The binder covered an exposed β-strand of its target, a lipoyl-binding domain-containing protein from a Planctomycetaceae bacterium, together with the loops around that strand. The binder itself was an 81-residue miniprotein, and the target sequence may represent a single domain of the full protein.

Target sequence: MDATSCLELVTPDFGLANELLVVTAWLAKSGDSVTHGEPLVEITANDVTIGVSAPASGTLRQLCVEEDTVVTAGDVLAQIDLEET

Starting binder: QNKSFKMKILIIVDPDMIRFDVDILFKGKIYRFIFLYFIKNGKLTMKFKTYEGISDEDLKEAEEIVLKKIRKIIKNYAKNQ

All structures and effects on binding described here were computed, and none was measured.

In the starting model, the binder's first strand ran alongside the target's, with I9, I11 and V13 making backbone hydrogen bonds to target D47, T49, G51 and S53. Binder P15, in the loop that followed, lay against target H36 and P55. Target F14 projected from a loop of its own to meet binder I11, V13, I18, I73 and Y77. This design served as the first lead, and each candidate was made from the current lead and compared with it.

## Candidate 1: position 2

The mutation N to I at position 2 left predicted binding essentially unchanged. This residue sat in a loop at the binder's N terminus, where neither the polar amide nor the hydrocarbon that replaced it made lasting contact with the target. The starting design remained the lead.

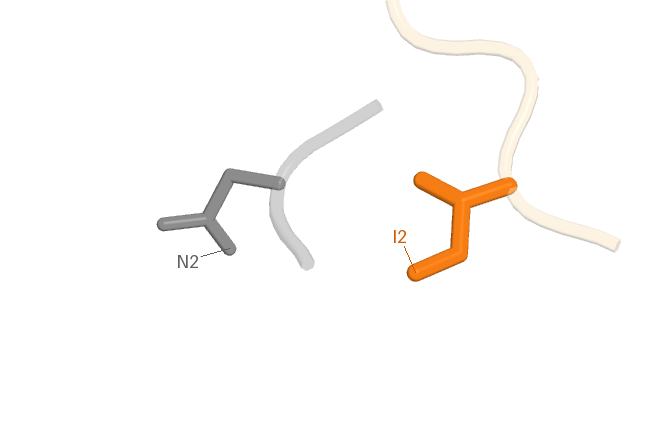
N to I at position 2, with the old binder overlaid on the new pose, in the close-up colours of gray for the old side chain, orange for the new and blue for target residues, none of which is near enough to appear here. Each close-up shows one of several predicted models, with close polar atoms joined by dashes; the text follows the consensus of the predictions, so the two can differ.

## Candidate 2: positions 4, 11 and 80

This candidate combined S to G at position 4, I to F at position 11 and N to S at position 80, and it was predicted to bind more weakly. Position 4 lay off the interface throughout. In the first strand, I11 had nestled against target F14, V48 and I50. Phenylalanine gave up those contacts and the backbone bond to T49, keeping the bond to G51 and adding one to S53. In the helix, S80 lost the hold that asparagine had on target D13.

The binder shifted, so that its M7 paired with target D47 and T49 and its K8 formed a salt bridge with target E42. This looked like a slip in strand register, although no single mutation could be blamed from this candidate alone. The set was discarded.

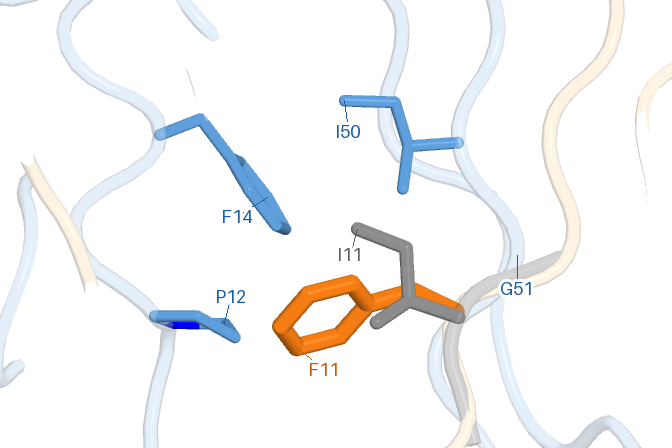
I to F at position 11 near target P12, F14, I50 and G51, with the old binder overlaid on the new pose.

## Candidate 3: position 80

Made alone, N to S at position 80 gave a binder predicted to bind more tightly. The asparagine, near the end of the helix, had both touched target D13 and hydrogen-bonded to it. Serine kept the touch without the bond, while binder N76 gained a contact with target F14. The smaller side chain may have let the helix settle against the target loop, though the contacts did not fully explain the gain. This candidate became the current lead.

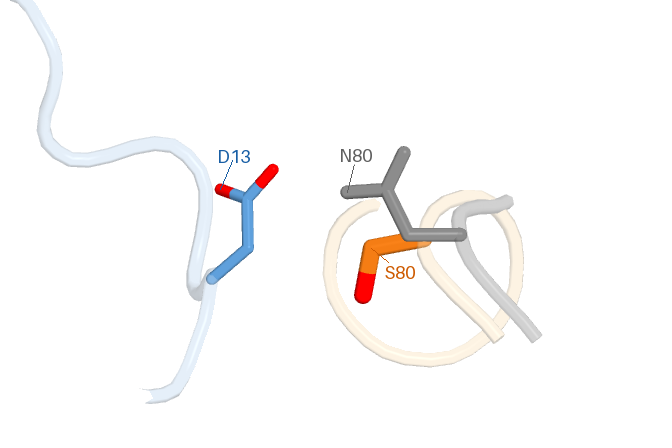
N to S at position 80, beside target D13.

## Candidate 4: positions 14, 57 and 73

With D to S at position 14, E to K at position 57 and I to M at position 73, the binder was predicted to bind more tightly than the current lead. At the end of the first strand, binder D14 had hydrogen-bonded to target S53, which serine only grazed. Helix position 57 was out of contact with either charge. Farther along the helix, I73 had touched target F14, and the longer, flexible methionine reached V48 as well.

Elsewhere, binder V13 added a hydrogen bond to target S53, F20 met target F14, and Y77 met target P12. Fuller nonpolar packing may have helped, as may the loss of negative charge opposite an acidic target, but the mutations were never tested separately. All three were carried forward in the new lead.

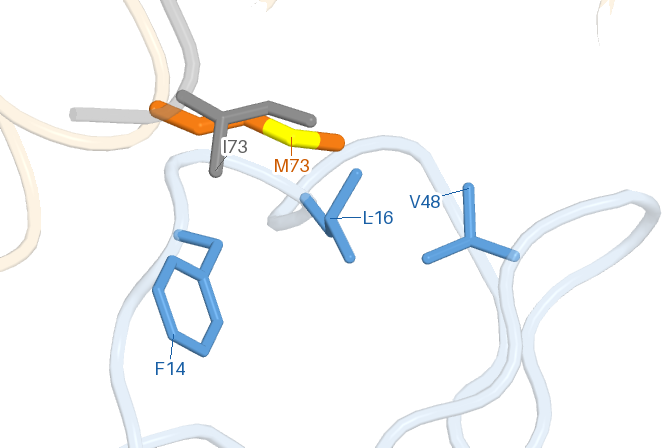
I to M at position 73, with target F14, L16 and V48.

## Candidate 5: position 13

After V to P at position 13, the binder was predicted to bind far more weakly. Valine had leaned on target F14 while its backbone paired with G51 and S53. Proline instead lay against target P55 and made a backbone hydrogen bond to H36. The binder slid, with M7 pairing to target D47 and T49 and I11 leaving target V48. Proline has no backbone NH to donate, which probably made it a poor fit for a paired strand. Valine was retained.

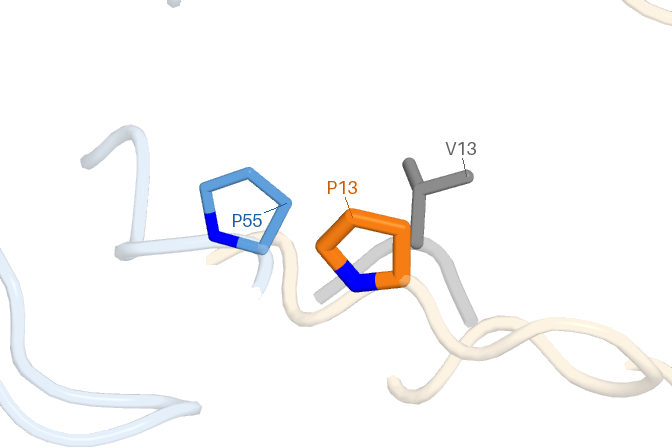
V to P at position 13 beside target P55, with the old binder overlaid on the new pose.

## Candidate 6: position 8

Changing K to R at position 8 made no appreciable difference to predicted binding. Both side chains extended from the first strand to rest against target D47. Each is long and positively charged, a reasonable match for an acidic neighbour, and the guanidinium group brought no new contact. The lead kept its lysine.

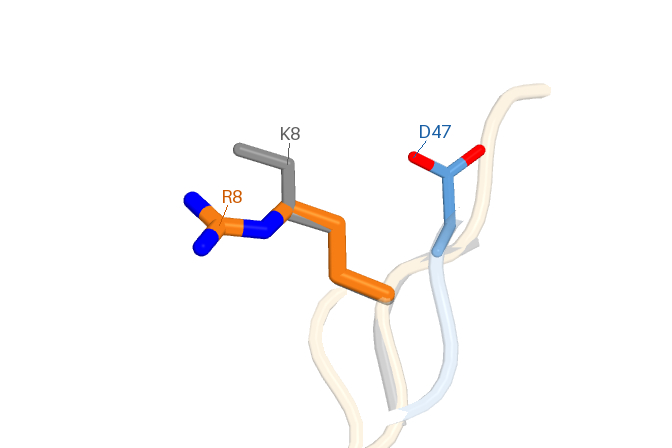
K to R at position 8, next to target D47.

## Candidate 7: position 11

The single mutation I to F at position 11 produced a candidate predicted to bind much more weakly. The binder took up a different pose, in which phenylalanine touched target P12 in place of F14, V48 and I50. Its backbone partners moved from target T49 and G51 to G51 and S53. The rigid ring was probably unable to fit the space that isoleucine had filled, and it may also have accounted for the slip in candidate 2. The mutation was dropped.

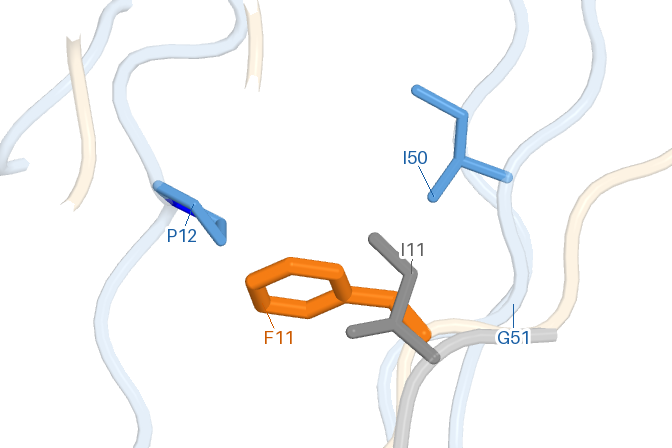
I to F at position 11 with target P12, I50 and G51, the old binder being overlaid on the new pose.

## Candidate 8: position 11

A binder carrying I to M at position 11 was predicted to bind far more weakly. The pose changed, and methionine paired through its backbone with target G51 and S53, retaining none of isoleucine's side-chain contacts. Since a flexible chain had fared like an aromatic ring, greasiness alone seemed insufficient. The site probably favored the compact, β-branched shape of isoleucine, which also suits a strand. The current lead stood.

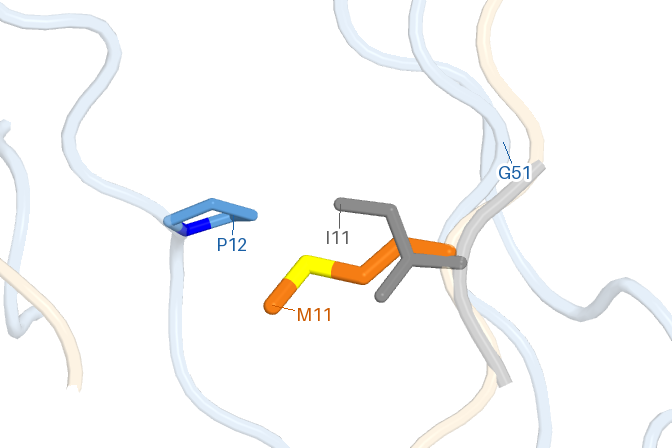
I to M at position 11 with target P12 and G51, the old binder being overlaid on the new pose.

## Candidate 9: positions 2, 17 and 76

Together, N to I at position 2, M to Q at position 17 and N to H at position 76 were predicted to bind about as tightly as the current lead. Position 2 and position 17, in the second strand, stayed clear of the target. On the helix, histidine preserved asparagine's contacts with target F14 and G15 and extended to D13. The broader contact came with no evident benefit, and none of the mutations was kept.

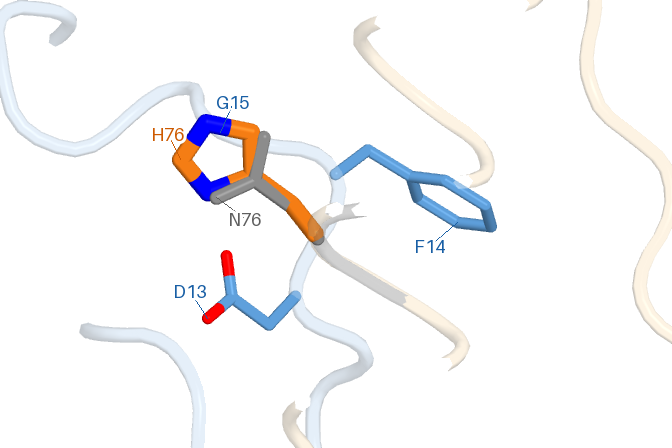
N to H at position 76, with target D13, F14 and G15.

## Candidate 10: positions 2, 11 and 69

The combination of N to I at position 2, I to F at position 11 and K to Q at position 69 was predicted to bind much more weakly. Position 2 again made no steady contact. In an altered pose, F11 still touched target F14 but lost V48, I50 and the backbone bond to T49. Helix residue 69, previously out of contact, now touched target V48 and hydrogen-bonded to the backbone of F14. Phenylalanine had caused a large predicted loss by itself, so it was the likely cause here, and the glutamine's new contacts did not compensate. The lead was unchanged.

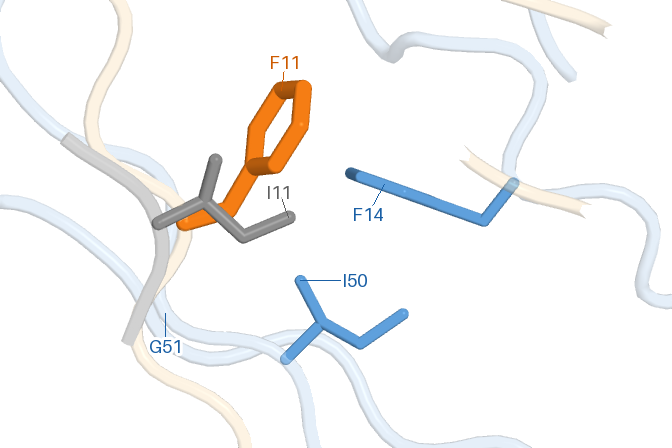
I to F at position 11 among target F14, I50 and G51, with the old binder overlaid on the new pose.

## Candidate 11: position 76

On its own, N to H at position 76 had no clear effect on predicted binding. The imidazole again added target D13 to the existing contacts with F14 and G15. This made it unlikely that the accompanying mutations in candidate 9 had masked a gain. Asparagine stayed.

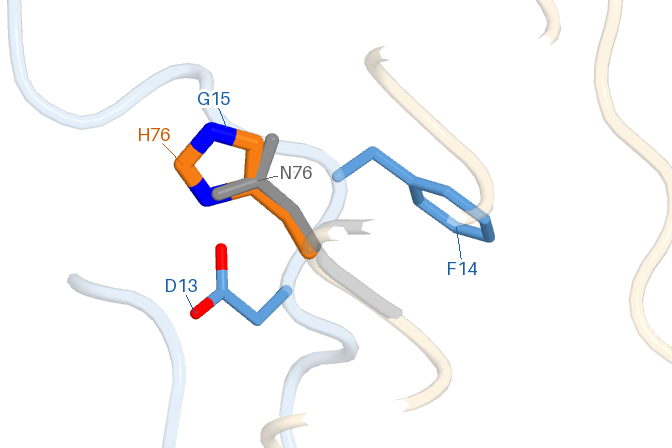
The lone mutation N to H at position 76, beside target D13, F14 and G15.

## Candidate 12: positions 7, 15 and 77

This candidate carried M to N at position 7, P to Y at position 15 and Y to N at position 77, and it was predicted to bind far more weakly. Position 7 only brushed target D47 in either form. Binder P15 had fitted against target H36, G37 and P55, whereas tyrosine reached only P55. On the helix, N77 kept tyrosine's contact with target F14 and its backbone bond to D13, and added a side-chain bond to the D13 backbone, but it lost P12. Binder M73 also parted from target V48. Thinner packing at both loop and helix plausibly explained the loss, though their shares could not be separated. The set was not adopted.

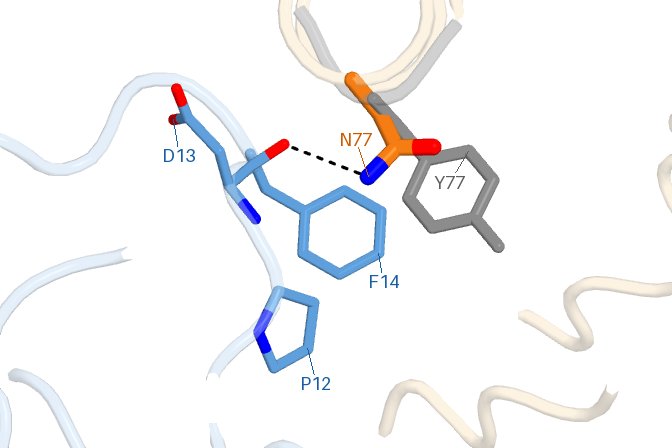
Y to N at position 77, with target P12, D13 and F14.

## Candidate 13: position 5

Predicted binding held steady with F to Y at position 5. The residue lay in the loop before the first strand, and neither ring engaged the target, so the added hydroxyl had no partner there. The lead kept phenylalanine.

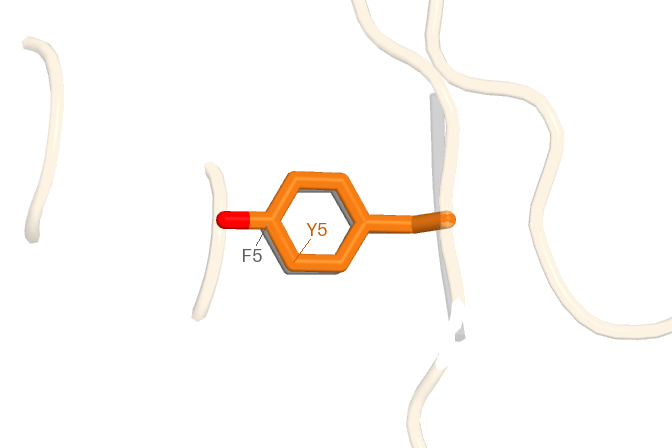
F to Y at position 5, with no target residue close enough to be drawn.

## Candidate 14: position 76

With N to V at position 76, the binder was predicted to bind about as tightly as before. Like histidine, valine touched target D13 in addition to F14 and G15. An amide, an imidazole and a small hydrocarbon had thus proved interchangeable, suggesting that this helix position depended on no particular chemistry. The mutation was not carried forward.

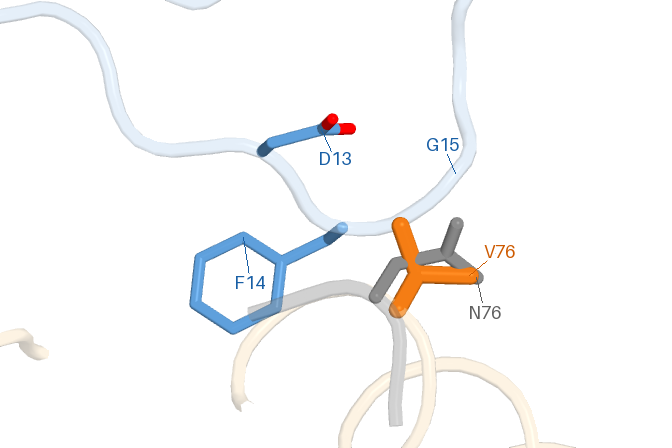
N to V at position 76, with target D13, F14 and G15.

## Candidate 15: positions 13, 15 and 20

Introducing V to I at position 13, P to M at position 15 and F to L at position 20 gave a candidate predicted to bind much more weakly. I13 lost valine's backbone bonds to target G51 and S53 and merely skimmed P12, F14, H36 and P55. M15 made none of proline's contacts, and L20, in the second strand, no longer reached target F14.

The binder shifted, with L10 moving from target T49 to G51 and I9 losing its backbone bond to D47. Two of these substitutions were conservative, yet the set disturbed the strand pairing. Which one mattered most remained unresolved, and all were discarded.

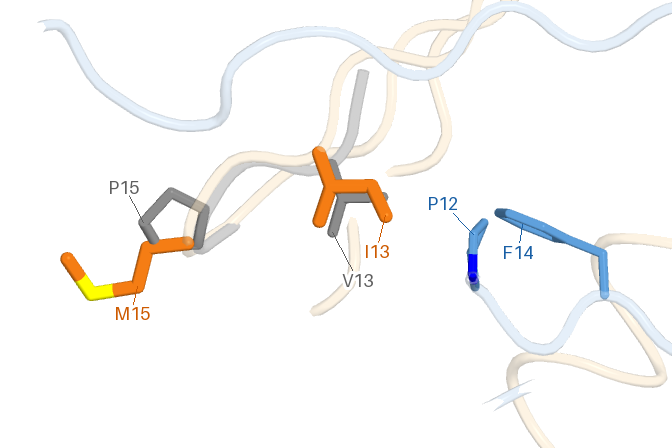
V to I at position 13 and P to M at position 15 near target P12 and F14, with the old binder overlaid on the new pose.

## Candidate 16: position 10

The exchange of L to M at position 10 was neutral for predicted binding. Leucine had rested on target T49, which methionine only brushed. Side chains alternate between the faces of a strand, so this one pointed away from the cluster around target F14, perhaps explaining why it tolerated methionine when position 11 had not. Leucine remained in the lead.

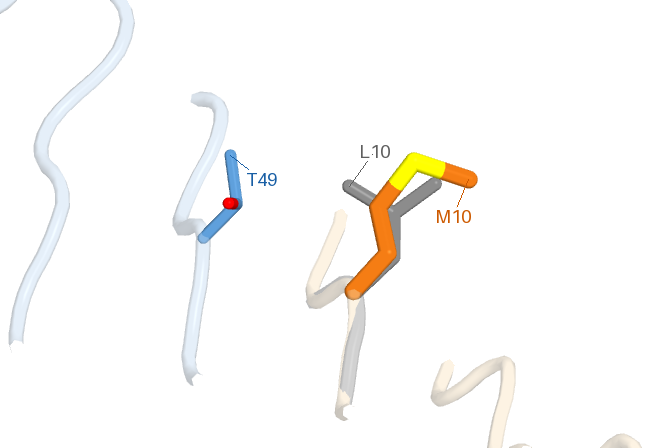
L to M at position 10, beside target T49.

## Candidate 17: position 15

With P to K at position 15 as its only change, the binder was predicted to bind far more weakly. Lysine kept the contact with target P55 but lost H36 and G37, and binder V13 lost one of its hydrogen bonds to target S53. Tyrosine and methionine had also failed to reach H36 and G37, albeit alongside other mutations. Proline's compact ring probably both filled this corner and held the loop in shape at the end of the paired strand. It was retained.

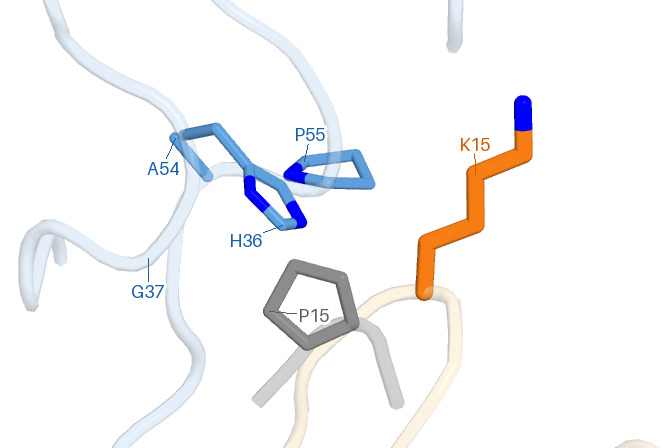
P to K at position 15, with target H36, G37, A54 and P55.

## The resulting design and its interface

The best design overall was candidate 4, which differed from the start by D to S at position 14, E to K at position 57, I to M at position 73 and N to S at position 80. It was predicted to bind far more tightly than the starting binder, and its interface was modelled with confidence.

Final binder: QNKSFKMKILIIVSPDMIRFDVDILFKGKIYRFIFLYFIKNGKLTMKFKTYEGISDKDLKEAEEIVLKKIRKMIKNYAKSQ

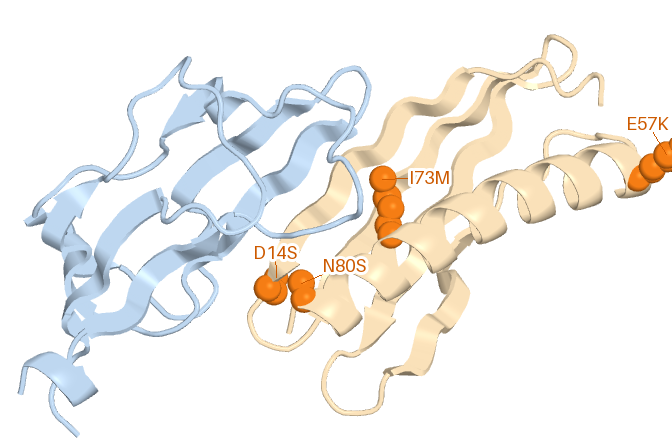
The whole final complex, with the target in pale blue, the binder in pale orange and the side chains that differ from the start as orange spheres.

The predictions favored a binder whose I9, I11 and V13 paired in register with target D47, T49, G51 and S53. Position 11 called for isoleucine, set against target F14, V48 and I50. Position 13 did best with valine, a small β-branched residue with a free backbone NH, and position 15 with proline against target H36, G37 and P55.

The favored design also enclosed target F14 with nonpolar and aromatic side chains from binder I18, F20, M73 and Y77, although their individual contributions were not isolated. A small serine was preferred to asparagine at position 80, opposite target D13. Binder positions 2, 5, 8, 10 and 76 tolerated the substitutions tried.

The changes to avoid, according to the predictions, were phenylalanine or methionine at position 11, proline at position 13, and the loss of proline at position 15. New polar contacts did not rescue predicted binding once the strand had slipped out of register.